Nanobody variants against a bacterial acylphosphatase

Target, bacterial acylphosphatase: MEARAEIIVNGLVQGVGFRYFVYREAQSLGLNGFVKNLYTGEVLTVVEGDKALIEELIKKIKIGPMHASVKNCFVNWQETKNEFDDFNIR

Starting nanobody and first template: QLQLVESGGGLVQAGGSLRLSCTASGSTLSMGWFRQGPGKEREFVAYISPSGDRTYYADSVKGRFTISRDNAKNTLYLQMNSLKSEDTAVYYCAARDLVRPGGLVWGKGTRVTVSS

This is the structural model for those sequences.
């Protein structure tokens, strides 16, 4: 089932390679969208693809890369808009 | 258009093993296996990155199933060990097409029946 998620994490999540970590996992899972740092110190991931594969990405995001410390992970599920054909770092 | 052909399904006794194959007609990015049991929705089984260096498994199959790929042969594998009656399903190969971005491309499936 195709889906869309907007995922926000807070904690020690910027300056620790978090966006590249998400990019690599999303590419490996065949998911489309983007990841970006927010000026609030949060990291935003917007992703579309198979819902089960997005759930696998969320599991990885909650862990984060080696030096990250994810405090909270907020997920907003939506119907897919099919607006992405690749996954990028913004 | 990319085509995926599964093989290797069959009847096997509980506790047994089976190896599924999926041959792609062209180059693929990420690939994986899904399955649909009787009267159930299709569910995720395992997924693998384009290079094969990252793998993902549903909790129900971790430690029993191994996904792998041979990019020289455009072939995806699923080694299924310690099979249970709950593993009875049609198994589908899925892949991201290298040439045409978009959602997953699906095979027609191969049937696995696990008897007790």
């Amino acid at each position: 089932m195709e889906a869309r998620a907007e995922i926000i994490v807070n904690g020690l999540v910027q300056g620790v390679g978090f966006r590249y970590f998400v990019y690599r996992e999303a590419q490996s899972l065949g998911l489309n969208g983007f990841v970006k740092n927010l000026y609030t110190g949060e990291v935003l991931t917007v992703v579309e693809g198979d819902k089960a594969l997005i759930e696998e990405l969320i599991k990885k995001i909650k862990i984060g890369p080696m030096h990250a410390s994810v405090k909270n992970c907020f997920v907003n599920w939506q119907e897919t808009k099919n607006e992405f054909d690749d996954f990028n770092i913004r | 258009q990319l085509q995926l052909v599964e093989s290797g399904g069959g009847l096997v006794q509980a506790g047994g093993s089976l190896r599924l194959s999926c041959t792609a007609s062209g180059s693929t990015l990420s690939m994986g296996w899904f399955r649909q049991g009787p009267g159930k929705e299709r569910e995720f089984v395992a997924y693998i990155s384009p290079s094969g260096d990252r793998t993902y498994y549903a909790d129900s199959v971790k430690g029993r199933f191994t996904i792998s790929r041979d990019n020289a042969k455009n072939t995806l594998y699923l080694q299924m060990n310690s099979l249970k009656s709950e593993d009875t399903a049609v198994y589908y190969c899925a892949a991201r097409d290298l040439v045409r971005p978009g959602g997953l491309v699906w095979g027609k499936g191969t049937r696995v029946t696990v008897s007790s």

All structures and binding effects described here are computed, and none is measured.

1. R54A+Y56R is predicted to bind far more weakly than the template. Binder Arg54 forms a salt bridge with the target's helical Glu25, while binder Tyr56 hydrogen-bonds to that glutamate and lies against target Ser28, Leu29 and Lys60. The mutant has no reliable bound position. Removing both partners of Glu25 is a plausible cause, though the swaps cannot be judged separately. The template stays.

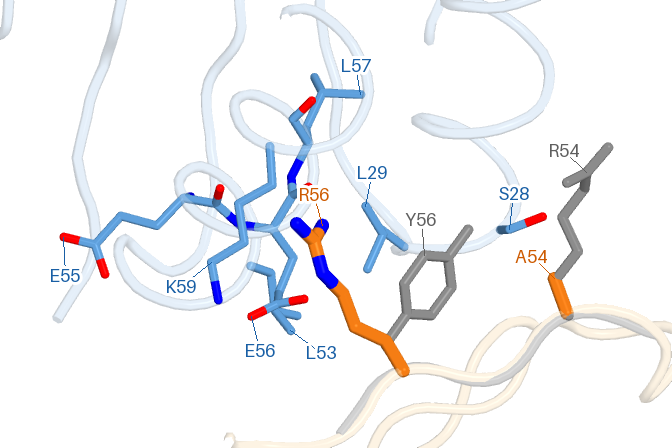
R54A+Y56R overlaid on the template's pose near target Ser28, Leu29 and Glu56, with old side chains gray, new ones orange and target residues blue. The close-ups each come from a single predicted structure, whose polar contacts are dashed; the description keeps to bonds found in a majority of the models.

2. With S30M+R96F, predicted affinity falls steeply. Binder Ser30 only grazes the target from Gln27 to Gly30, whereas binder Arg96 rests on target Gly30 and hydrogen-bonds to its backbone and to target Asn32. The mutant cannot be placed with confidence. Phenylalanine cannot make those bonds and methionine may crowd the surface, so either could be responsible. Neither is kept.

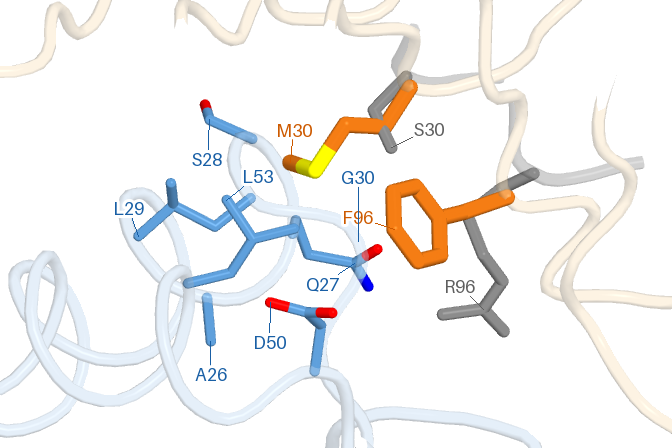
S30M+R96F laid onto the template's pose, beside target Gln27, Ser28, Leu29 and Gly30.

3. R54H+Y56K ranks far lower and is dropped. It replaces the binder arginine and tyrosine that engage target Glu25, and no dependable complex emerges. Histidine is mostly uncharged, and lysine puts a flexible, positive side chain where a ring lay against target Leu29 and Lys60. Both may fit poorly here.

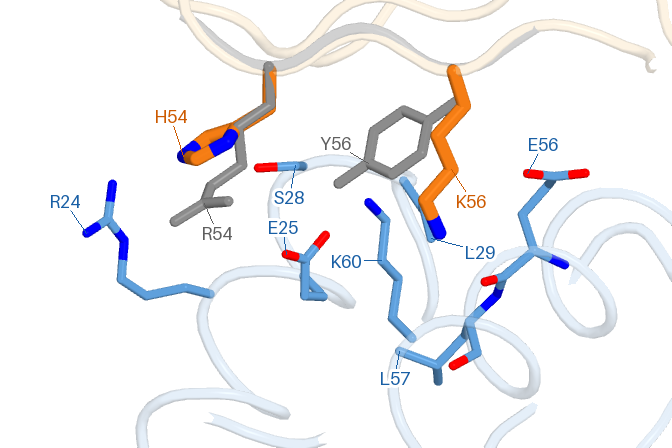
R54H+Y56K superimposed on the template's pose, with target Arg24, Glu25, Leu29 and Lys60.

4. S49H+R96Y is predicted to diminish binding greatly. In the template, binder Ser49 sits against target Ser28, and binder Arg96 bonds to target Gly30 and Asn32. The mutant's placement is uncertain. Histidine may be too bulky for its spot, or the rigid tyrosine may fail to reproduce arginine's bonds. The template is unchanged.

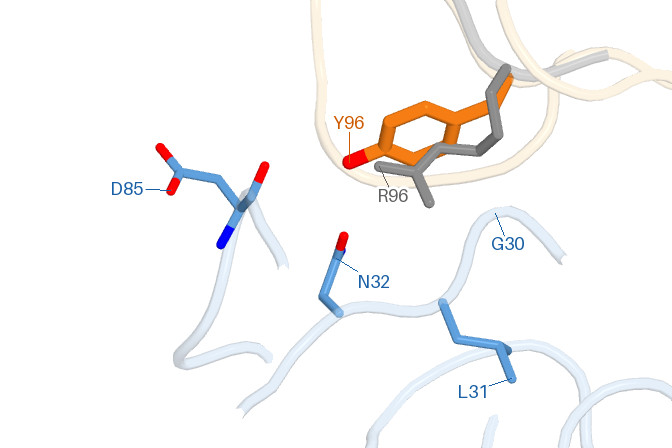
R96Y overlaid on the template's pose, near target Gly30, Leu31, Asn32 and Asp85.

5. With P50T+G102N, predicted affinity rises. Binder Gly102 hardly reaches target Asn32, but the new asparagine hydrogen-bonds to Asn82 in a target loop. Nearby, the backbone of binder Pro101 gains a bond to target Asn32, and binder Leu104 settles against target Asp50. Binder Thr50 has no lasting contact, where proline brushed target Gln27 and Ser28. The contacts point toward Asn102, but the pair does not isolate it. This mutant becomes the template.

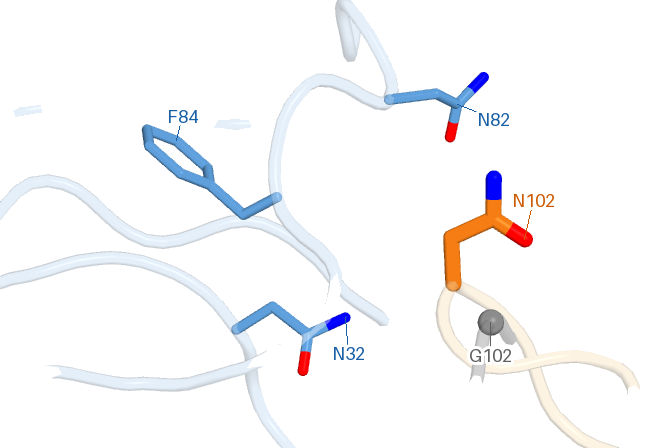
G102N with target Asn32, Asn82 and Phe84.

6. Predicted affinity decreases sharply for S30H+G103D, which is set aside. Both original binder residues make only glancing contact, Ser30 with target Ser28 to Gly30 and Gly103 with target Glu2. The mutant yields no trustworthy pose. Crowding by histidine and repulsion between the new aspartate and Glu2 are both possible.

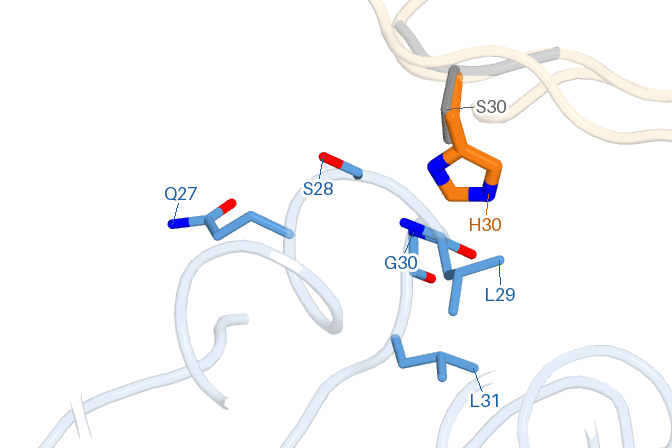
S30H laid onto the template's pose, along target Gln27 to Leu31.

7. D53S ranks far below the template, which stays. Binder Asp53 has no persistent contact with the target, yet the serine mutant cannot be reliably positioned. The contacts do not explain this. The aspartate might help shape the loop that presents binder Arg54.

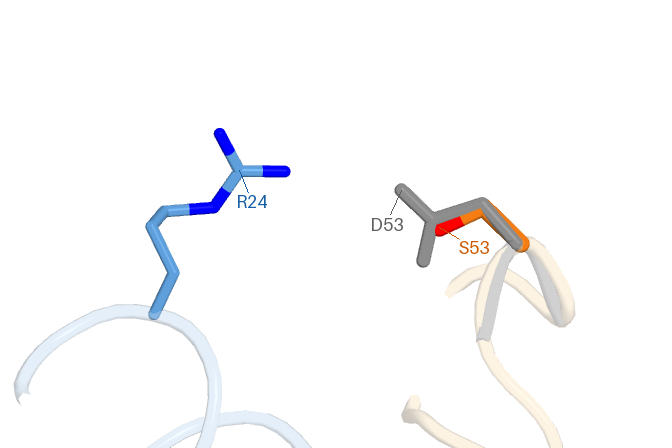
D53S superimposed on the template's pose, with target Arg24.

8. S49P is predicted to bind more weakly and is not kept. Binder residue 49 lies against target Ser28 as either serine or proline, so no lost contact accounts for the decline. Proline restricts the backbone and lacks an amide hydrogen, which may disturb the binder's local structure.

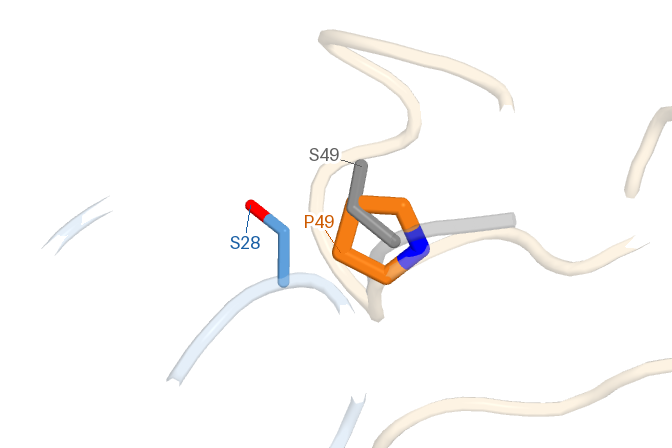
S49P beside target Ser28.

9. R96L makes predicted affinity fall a long way, and the template stands. Leucine's side chain cannot replace the hydrogen bonds from binder Arg96 to target Asn32 and the Gly30 backbone, and no convincing complex forms. This lone swap suggests that the site needs a long, positively charged hydrogen-bond donor, consistent with the phenylalanine and tyrosine mutants.

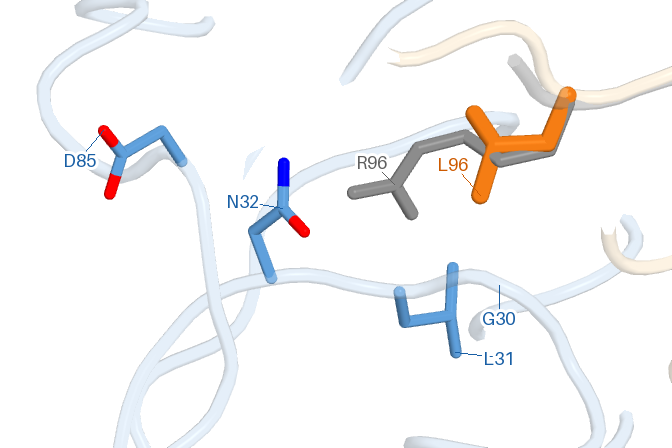
R96L overlaid on the template's pose, near target Gly30, Asn32 and Asp85.

10. Y56F leaves predicted affinity about level. Binder Phe56 loses tyrosine's hydrogen bond to target Glu25 but still covers target Ser28, Leu29 and Lys60. The ring therefore seems to matter more than its hydroxyl. The template retains tyrosine.

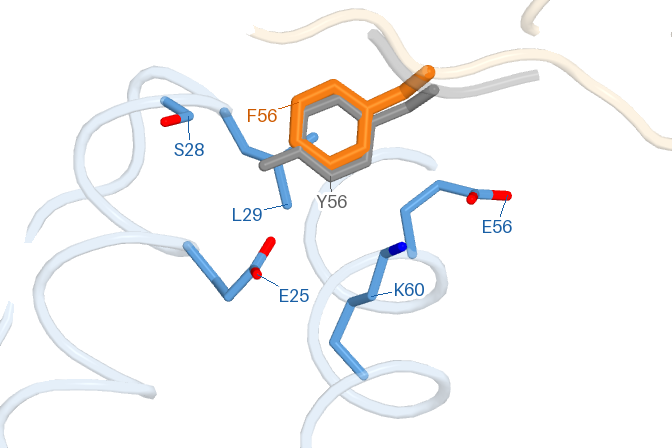
Y56F among target Glu25, Ser28, Leu29 and Lys60.

11. D53I+R96S is predicted to bind much more weakly and is discarded. Its bound position is unresolved. Serine is probably too short to bridge target Gly30 and Asn32 as binder Arg96 does. Binder Asp53 lacks a stable contact but was also sensitive in mutant 7, so either swap could explain the loss.

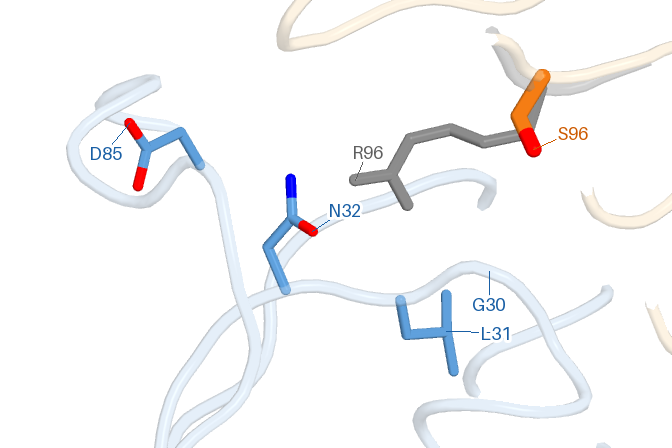
R96S laid onto the template's pose, with target Gly30, Asn32 and Asp85.

12. N102Q is predicted to boost binding. Where binder Asn102 bonded to target Asn82, glutamine rests against that residue and hydrogen-bonds to the backbone of target Asn82 and Phe84. Binder Arg96 also picks up a bond to the backbone of target Asp85. In this setting, the extra methylene probably helps the amide reach the target loop. Gln102 enters the template.

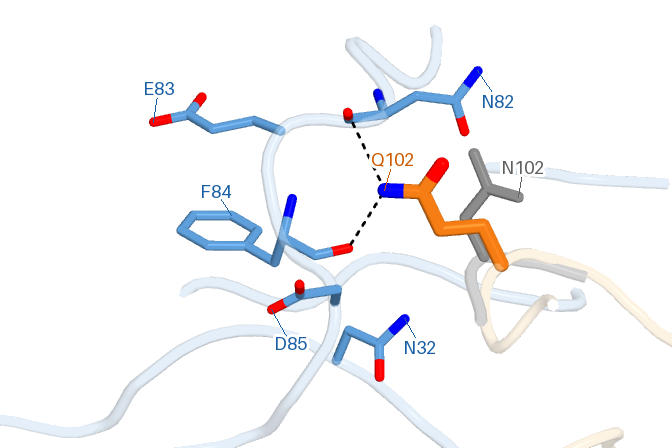
N102Q with target Asn32 and Asn82 to Asp85.

13. For S30P+R96K, predicted affinity increases. Binder Pro30 nestles against target Ser28, Leu29 and Gly30, which serine only skimmed. Binder Lys96 keeps the contact with target Gly30 and the bond to Asn32, and bonds to the target backbone at Gly30 instead of Asp85. The compact ring may fill space at the helix end while lysine preserves a long, positive donor, though their shares of the gain are unknown. Both carry forward.

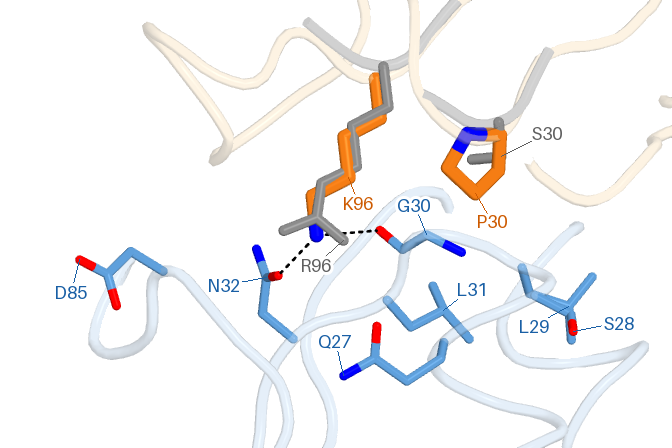
S30P+R96K beside target Ser28, Leu29, Gly30, Asn32 and Asp85.

14. R54H+G103H ranks lower, leaving the template as it is. Binder His54 still touches target Ser28 and avoids arginine's like-charge encounter with target Arg24, but loses the salt bridge to target Glu25. Binder His103 lies against target Glu2 and hydrogen-bonds to it, where glycine scarcely reached. The lost salt bridge may outweigh these gains, although His103 could carry its own cost.

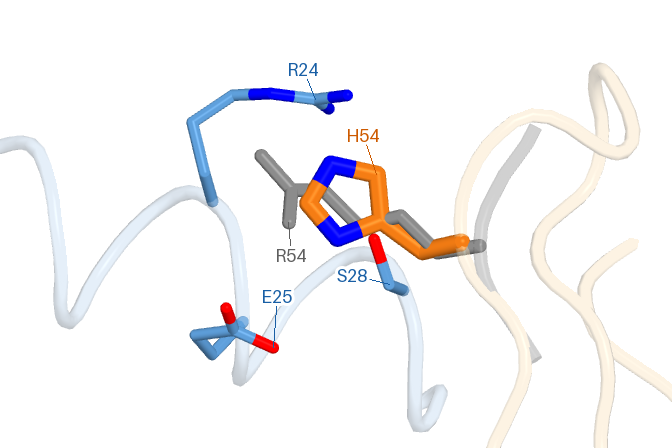
R54H with target Arg24, Glu25 and Ser28.

15. D97S+Q102G ranks about even with the template and is not adopted. Binder residue 97 has no regular target contact in either form. Binder Gly102 gives up the bonds to target Asn82 and Phe84, binder Pro30 loses contact with target Ser28 and Leu29, and binder Lys96 loses its bond to target Gly30. A new salt bridge from binder Arg100 to target Glu2 may compensate, suggesting that this binder loop has another workable arrangement.

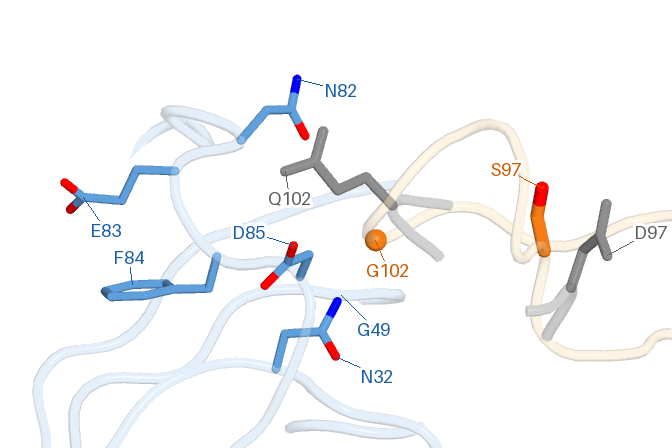
D97S+Q102G with target Asn32, Gly49, Asn82 and Phe84.

16. With S49N+P101R, predicted affinity is essentially unchanged. Binder Asn49 meets target Ser28 as serine did. Binder Arg101 retains proline's backbone bond to target Asn32 and contact with target Asp85, adding a bond to the Asp85 backbone and a salt bridge to target Asp86. The additions bring no net gain, perhaps because proline's rigidity is lost. The template stays.

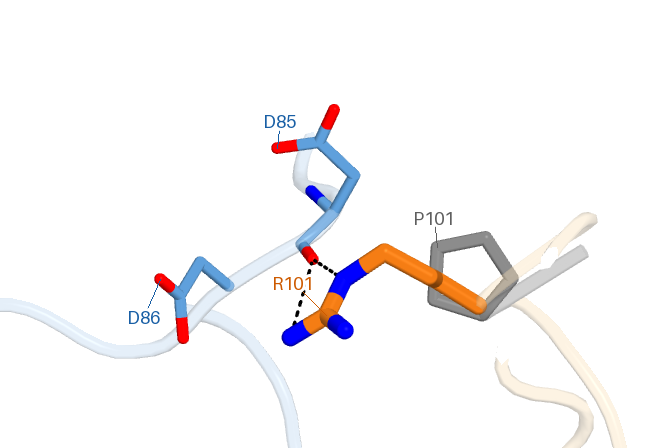
P101R beside target Asp85 and Asp86.

The best design is mutant 13, which ranks far higher than the start and differs from it by S30P+P50T+R96K+G102Q. Its interface is predicted with confidence.

Final sequence: QLQLVESGGGLVQAGGSLRLSCTASGSTLPMGWFRQGPGKEREFVAYISTSGDRTYYADSVKGRFTISRDNAKNTLYLQMNSLKSEDTAVYYCAAKDLVRPQGLVWGKGTRVTVSS

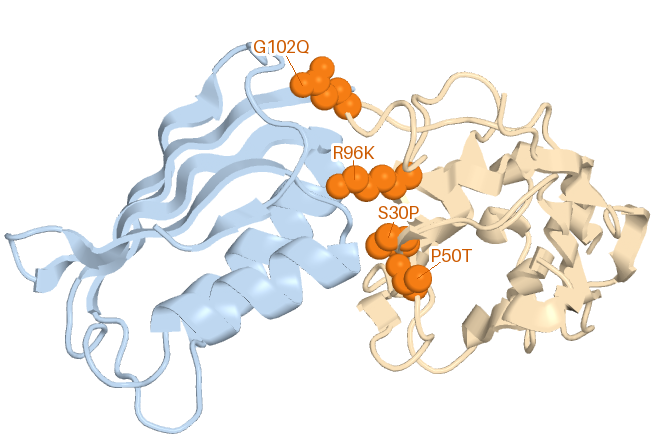
The final complex, with the target pale blue, the binder pale orange and side chains that differ from the start as orange spheres.

Along the target's helices, the predictions favor an aromatic ring at binder position 56, with or without a hydroxyl, and arginine at 54 to pair with target Glu25. Binder Pro30, tested only alongside Lys96, fits against target Ser28 to Gly30. Binder Phe34, Phe44 and Tyr47 surround target Leu53, and binder Asp59 pairs with target Lys59, though no swap tests these positions.

At the target's neighboring strand and loops, the predictions favor a long, positive donor, lysine or arginine, at binder position 96 to engage target Gly30 and Asn32. Glutamine at binder position 102 reaches the backbone of target Asn82 and Phe84 and outranks asparagine, although glycine paired with Ser97 does about as well. Binder Pro101 and Leu104 complete this patch at target Asn32 and Asp50, respectively.

On the binder, the predictions argue against leucine at 96, proline at 49 and replacing Asp53. Paired swaps also cast doubt on aromatic or short residues at 96, bulky ones at 30, positive ones at 56, and replacing Arg54 or Gly103. Extra polar contacts do not always raise predicted affinity.